The starting design is a 73-residue helical minibinder that lays its second and third helices across the β-strands of its target, holo-[acyl-carrier-protein] synthase. Every structure and binding outcome described here is a computational prediction, not a measurement.

Target sequence: MIAGIGIDVAEIDRIKRAVEKTPSFINKVLTKGEQAQLATLKNQRYYEYIAGRFSLKEAYSKALGTGIGRHVSFLDVEIIDNELGQPVVVSHPFDGPAHASVSHTGQLVFTEVILEKGE

Starting design: SVDDRVRALMRKIRALLKELYENGVVSSAYVRDYRRILAGVEERLEKGYDMREFERFLAIVLATHRRLRRDAQ

On helix 2, binder Tyr30, Tyr34, Ile37 and Val41 cover a hydrophobic patch formed by target Ile5, Ile7, Val9 and Phe110. On helix 3, binder Phe54 and Phe57 also meet target Phe110, while binder Thr64, Arg67 and Asp71 extend the interface toward the target's N-terminus. This design is the first lead, and each variant is built on the current lead and compared with it.

Together, F54Y and F57N leave the binder's predicted hold on the target far looser. In the lead, binder Phe54 rests on target Phe110, and binder Phe57 lies against target Ile7, Ser103, Phe110, Thr111 and Glu112. The variant cannot be placed reliably on the target, so its new contacts are unknown. A small, polar asparagine is probably a poor substitute for the central ring, although the hydroxyl added at position 54 may contribute. Neither edit is kept.

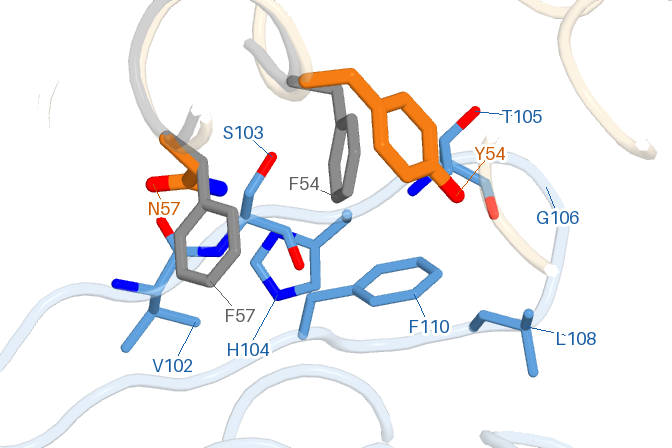
F54Y and F57N are laid onto the earlier design's pose near target Ser103, Thr105 and Phe110, with old side chains gray, new ones orange and target residues blue. Dashes in these pictures mark polar contacts in a single prediction; the text counts only contacts that most of the models share.

Edited by I37V and R44A, the binder is expected to bind much more strongly. Binder Val37 keeps the isoleucine's contacts with target Ile7, Val9 and Phe110. Binder Arg44 lies against target Thr105 and Leu108, whereas alanine only grazes Thr105. Less bulk may let helix 2 settle more comfortably, and removing a charge beside a leucine may help, but the two effects cannot be separated. This variant becomes the current lead.

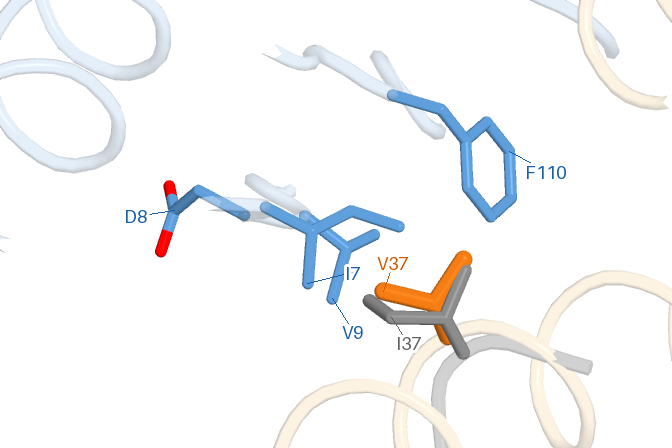
I37V is shown with target Ile7, Asp8, Val9 and Phe110.

The R36F variant's modelled grip is about as tight as before. On helix 2, binder Arg36 forms a salt bridge with target Asp8 but also sits near the like charge of target Lys62. Phenylalanine gives up both the attraction and the repulsion and rests on target Val9, changes that may roughly cancel. The lead retains Arg36.

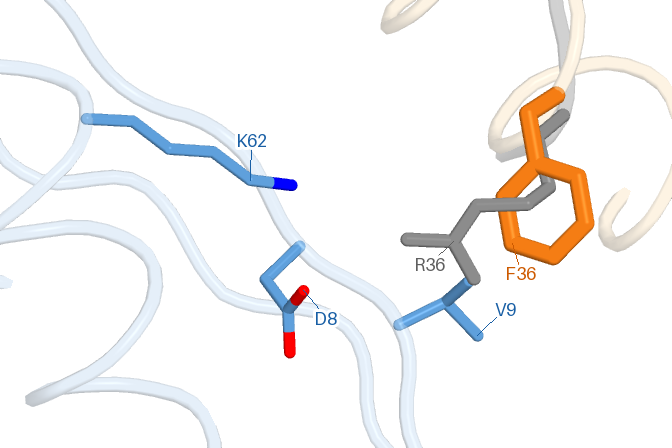
R36F is shown with target Asp8, Val9 and Lys62.

Under E53G, predicted affinity goes up. Binder Glu53, on helix 3, makes a backbone hydrogen bond to target Ser103, and glycine preserves it. The contacts therefore do not explain the gain, though shedding a charged side chain might ease the approach of the helix to the strand. E53G is carried forward.

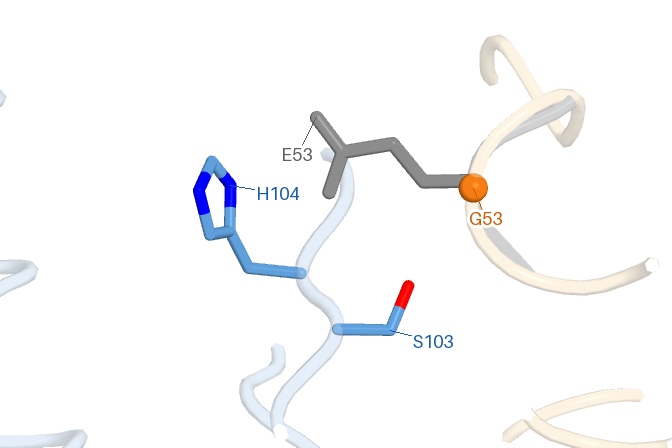
E53G appears beside target Ser103 and His104.

Introducing L68V keeps the computed affinity about level. Leucine and valine at this helix 3 position both make only glancing contact with target Ile2 and Ile5. Binder His65 also loses its contact with target Ile5, suggesting that this margin tolerates slightly looser packing. The edit is not adopted.

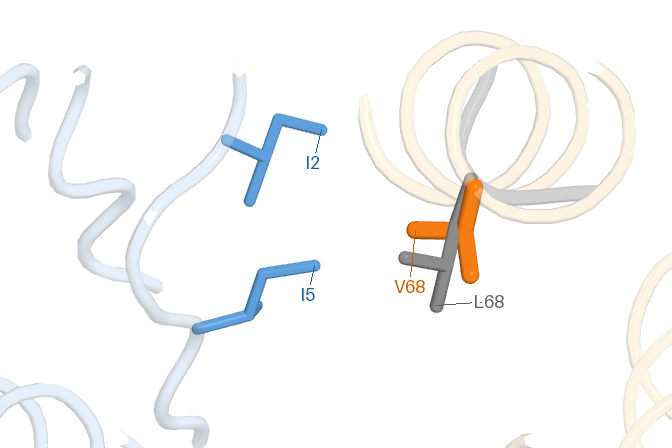
L68V is shown with target Ile2 and Ile5.

In silico, the variant combining V37W and F54A is on par with the current lead. Binder Trp37 keeps the valine's contacts with target Ile7, Asp8, Val9 and Phe110 and adds a hydrogen bond to the Asp8 backbone. Binder Ala54 stays against target Thr105 and gains a backbone hydrogen bond to it, but gives up packing on Ser103, His104 and Phe110. Among other shifts, binder Glu43 nears the like charge of target Glu11, and binder Tyr30 leaves target Ile5. Gains and losses may offset each other, and the lead is unchanged.

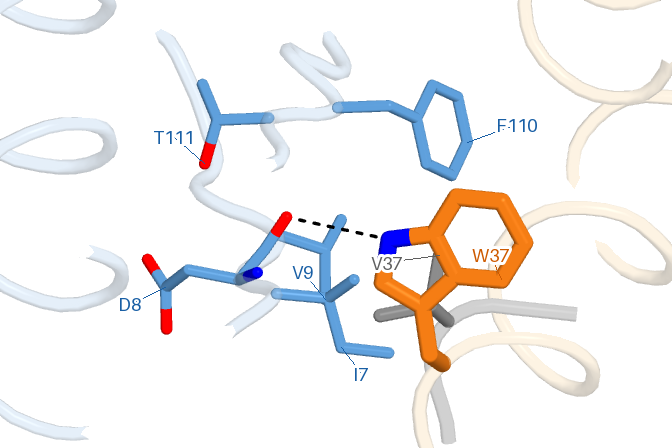
V37W is shown among target Ile7, Asp8, Val9, Phe110 and Thr111.

Y34V leaves the predicted hold on the target tighter. On helix 2, binder Tyr34 touches target Ile7 and hydrogen-bonds to target Glu112, while valine keeps only the hydrophobic contact. Binder Tyr30 and Val61 now also reach Ile7, and binder Thr64 regains a hydrogen bond to Glu112. The smaller side chain plausibly lets both helices close around target Ile7. The edit joins the lead.

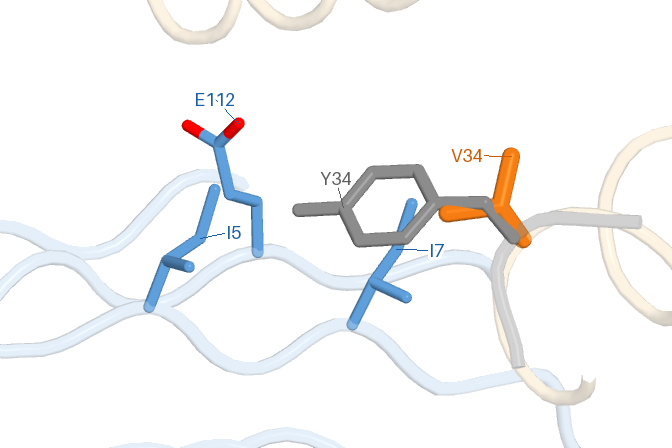
Y34V is shown with target Ile5, Ile7 and Glu112.

With D50Y, the binder is expected to bind about as strongly as before. Binder Asp50, in the loop between helices 2 and 3, makes a backbone hydrogen bond to target Thr105. Tyrosine makes the same bond and its ring finds no new partner, which may be why the exchange matters little. Asp50 stays.

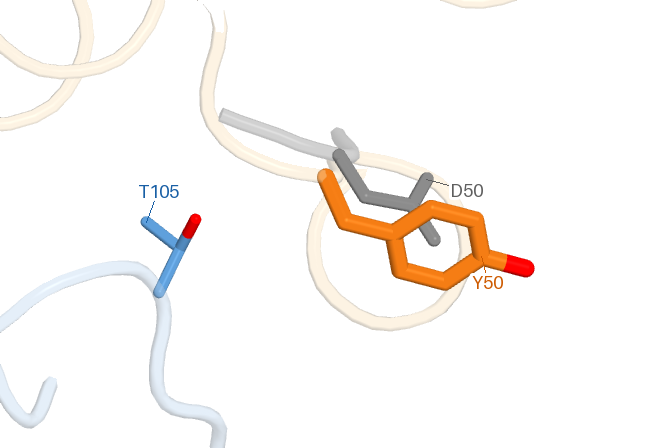
D50Y appears beside target Thr105.

The D71H variant's computed grip is neither clearly tighter nor looser. Near the end of helix 3, binder Asp71 touches target Met1 and hydrogen-bonds to the backbone of target Ile2. Histidine keeps the Met1 contact without the bond, so this peripheral bond seems to be worth little. The edit is set aside.

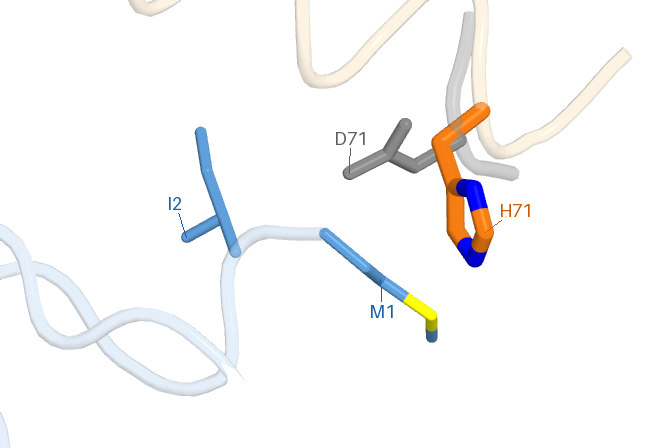
D71H is shown with target Met1 and Ile2.

Under R36K, modelled affinity holds roughly steady. In the current lead, binder Arg36 pairs with target Asp8, lies against target Val9 and hydrogen-bonds to its backbone, all close to target Lys62. Lysine keeps the positive charge but merely brushes Val9. As with R36F, the arginine's polar contacts appear dispensable, perhaps because they come with repulsion from Lys62. The lead is unchanged.

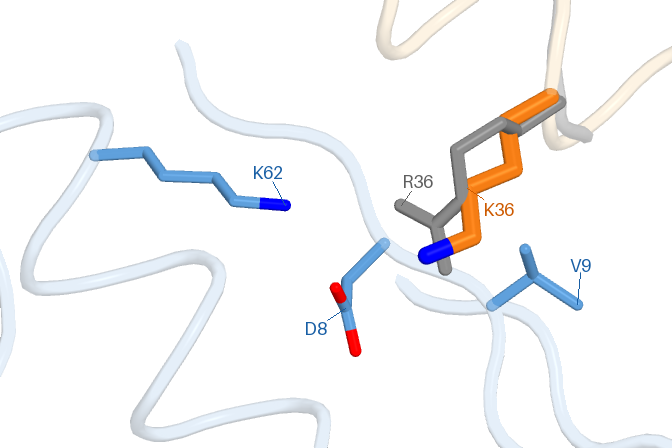
R36K is shown with target Asp8, Val9 and Lys62.

Introducing R36D with R67I lowers the predicted affinity. Binder Asp36 loses the salt bridge to target Asp8 and only skims target Val9. On helix 3, binder Ile67 still touches target Ile2 but lacks the arginine's salt bridge to target Glu116. Binder Tyr49, Asp50 and Val61 also lose contacts with target Gly106, Thr105 and Ile7, respectively. Removing both salt bridges, or placing an acid near target Asp8, could account for the decline. Neither edit is kept.

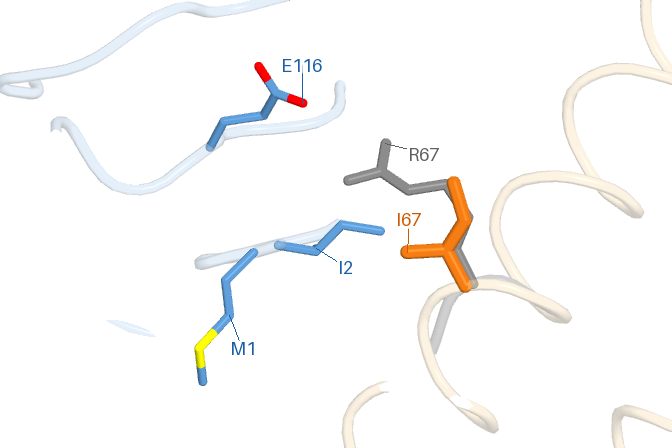
R67I is shown with target Met1, Ile2 and Glu116.

In silico, the affinity of the variant carrying D33P and R36E declines sharply relative to the current lead. Binder Asp33 forms a salt bridge with target Lys62, which proline touches but cannot pair with. Binder Glu36 gives up the arginine's bonds to target Asp8 and Val9, and binder Tyr30 loses target Ile7. Proline may distort helix 2 and glutamate may be repelled by target Asp8, but their shares in the loss are unknown. Both edits are dropped.

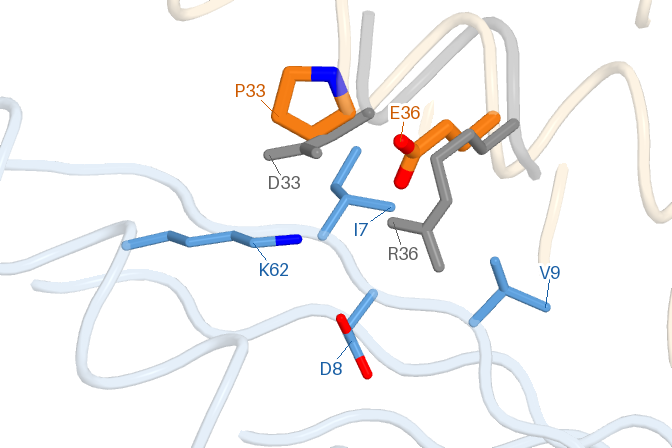
D33P and R36E are shown with target Ile7, Asp8, Val9 and Lys62.

I60N leaves the modelled hold much as it was. Binder Ile60, on helix 3, sits at the edge of contact with target Ser101 and Glu112, and asparagine does the same. The position probably buries too little surface for its polarity to matter. The lead retains Ile60.

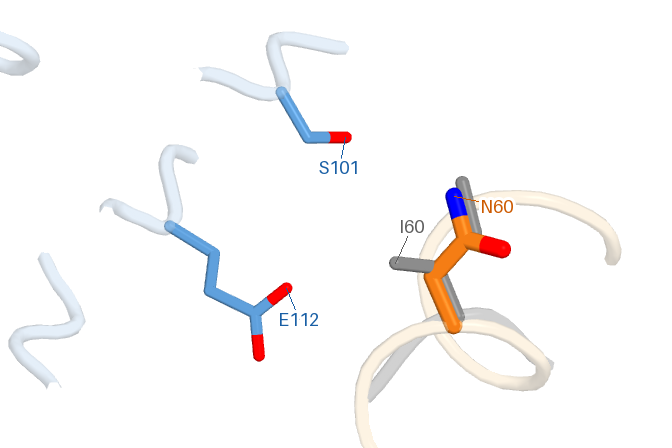
I60N appears near target Ser101 and Glu112.

Edited by D50T and R67H, the binder is predicted to bind about as strongly as the current lead. Binder Thr50 preserves the backbone hydrogen bond to target Thr105, although binder Phe54 no longer rests on that residue. Binder His67 stays against target Ile2 without the arginine's salt bridge to target Glu116. That bridge thus seems dispensable here, which hints, without proving, that R36D contributes to the decline seen alongside R67I. Neither edit is adopted.

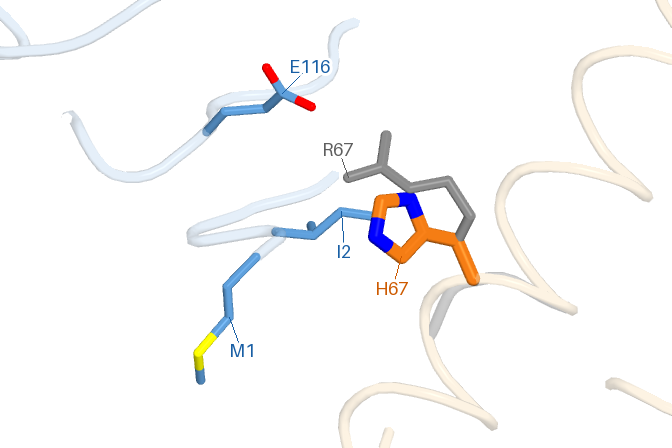
R67H is shown with target Met1, Ile2 and Glu116.

The F54V variant's predicted grip is tighter than before. Binder Phe54 lies against target Ser103, Thr105 and Phe110. Valine keeps the latter two contacts and makes a backbone hydrogen bond to Ser103, while binder Phe57 regains contact with target Ile7. A compact hydrophobic side chain may seat helix 3 better while still reaching target Phe110, which the alanine paired with V37W does not reach. F54V enters the lead.

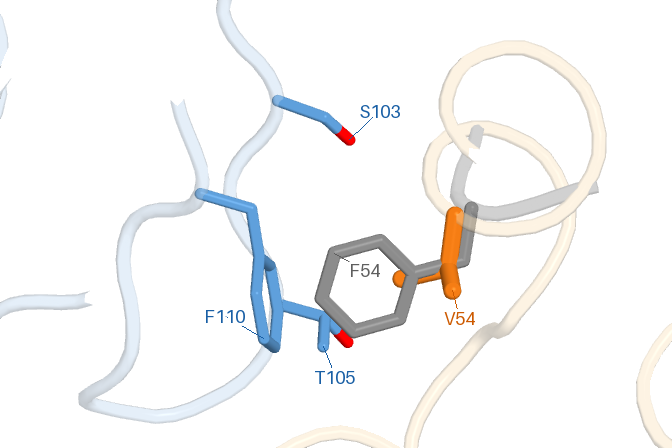
F54V is shown with target Ser103, Thr105 and Phe110.

Under I60K, computed affinity holds about steady. Like the isoleucine it replaces, binder Lys60 only grazes target Ser101 and Glu112, and it forms no salt bridge with the glutamate. This agrees with I60N in marking the position as peripheral. The edit is not kept.

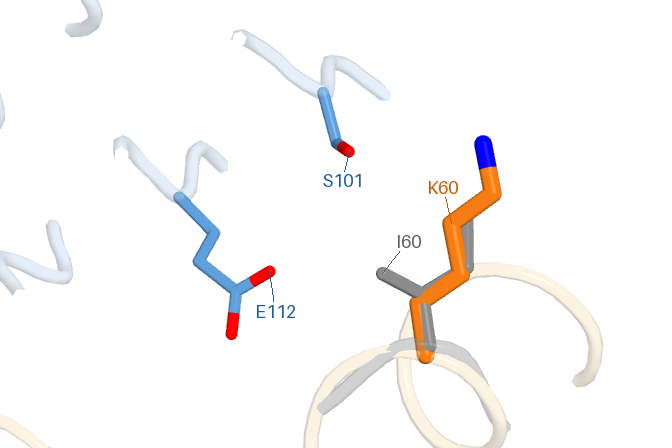
I60K appears near target Ser101 and Glu112.

Introducing Y30L keeps the expected affinity about the same. Binder Tyr30 spans target Ile5 and Ile7, whereas leucine reaches only Ile5, and binder Thr64 loses its own contact with that residue. An aliphatic side chain apparently covers enough of this hydrophobic edge to stand in for the ring. Tyr30 stays.

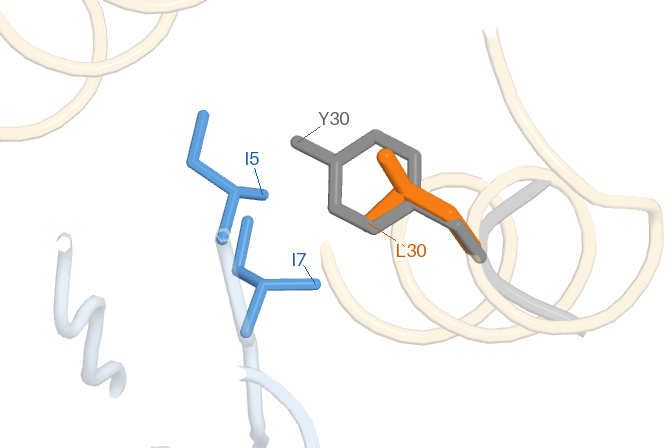
Y30L is shown with target Ile5 and Ile7.

In silico, the T64V variant's affinity is on par with that of the current lead. Binder Thr64 touches target Ile5, Glu112 and Ile114 and hydrogen-bonds to Glu112. Valine, similar in shape but lacking the hydroxyl, keeps only the Ile114 contact. The hydrogen bond may do little more than repay the cost of taking that hydroxyl out of water. The lead is unchanged.

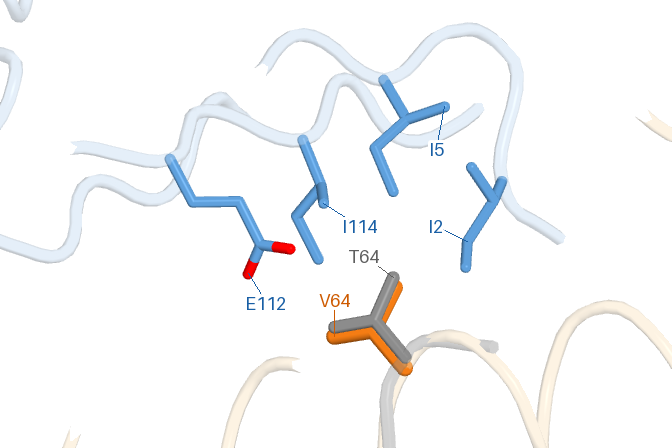
T64V is shown among target Ile2, Ile5, Glu112 and Ile114.

The best design of the series carries Y34V, I37V, R44A, E53G and F54V. Its interface is modelled with confidence, and it is predicted to bind far more strongly than the starting design.

Final design: SVDDRVRALMRKIRALLKELYENGVVSSAYVRDVRRVLAGVEEALEKGYDMRGVERFLAIVLATHRRLRRDAQ

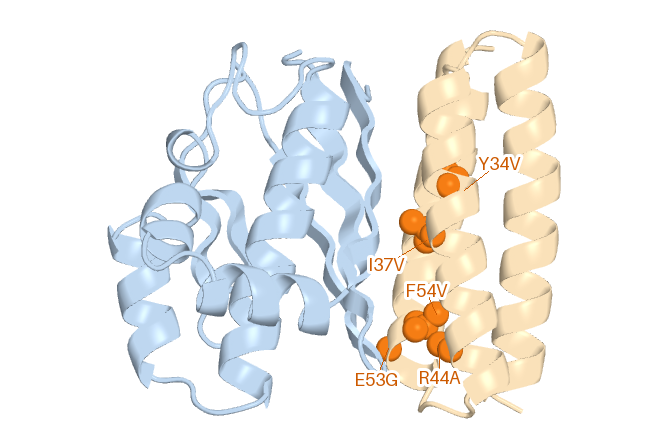
The whole final complex is shown with the target pale blue, the binder pale orange and the side chains that differ from the start as orange spheres.

The predictions favor a binder that covers the target's hydrophobic strand surface at Ile5, Ile7, Val9 and Phe110 with mostly compact nonpolar side chains. In the best design, binder valines at 34, 37, 41, 54 and 61 surround the broadly contacting ring of Phe57. Valine is individually favored over the original aromatic residues at 34 and 54, as is glycine over glutamate at 53, where the binder makes a backbone hydrogen bond to target Ser103. Binder Val37 and Ala44 are supported only as a pair, and positions 41 and 61 are untested.

Around this core, the predictions are permissive. Binder positions 30, 50, 60, 64, 68 and 71 accept the substitutions tried, position 36 accepts arginine, lysine or phenylalanine, and several side-chain hydrogen bonds and salt bridges can be given up at little predicted cost. The cautions all come from paired edits and are correspondingly less certain: the predictions favor avoiding a small polar residue in place of binder Phe57, a proline at position 33 in helix 2, and an acidic residue at position 36, near target Asp8.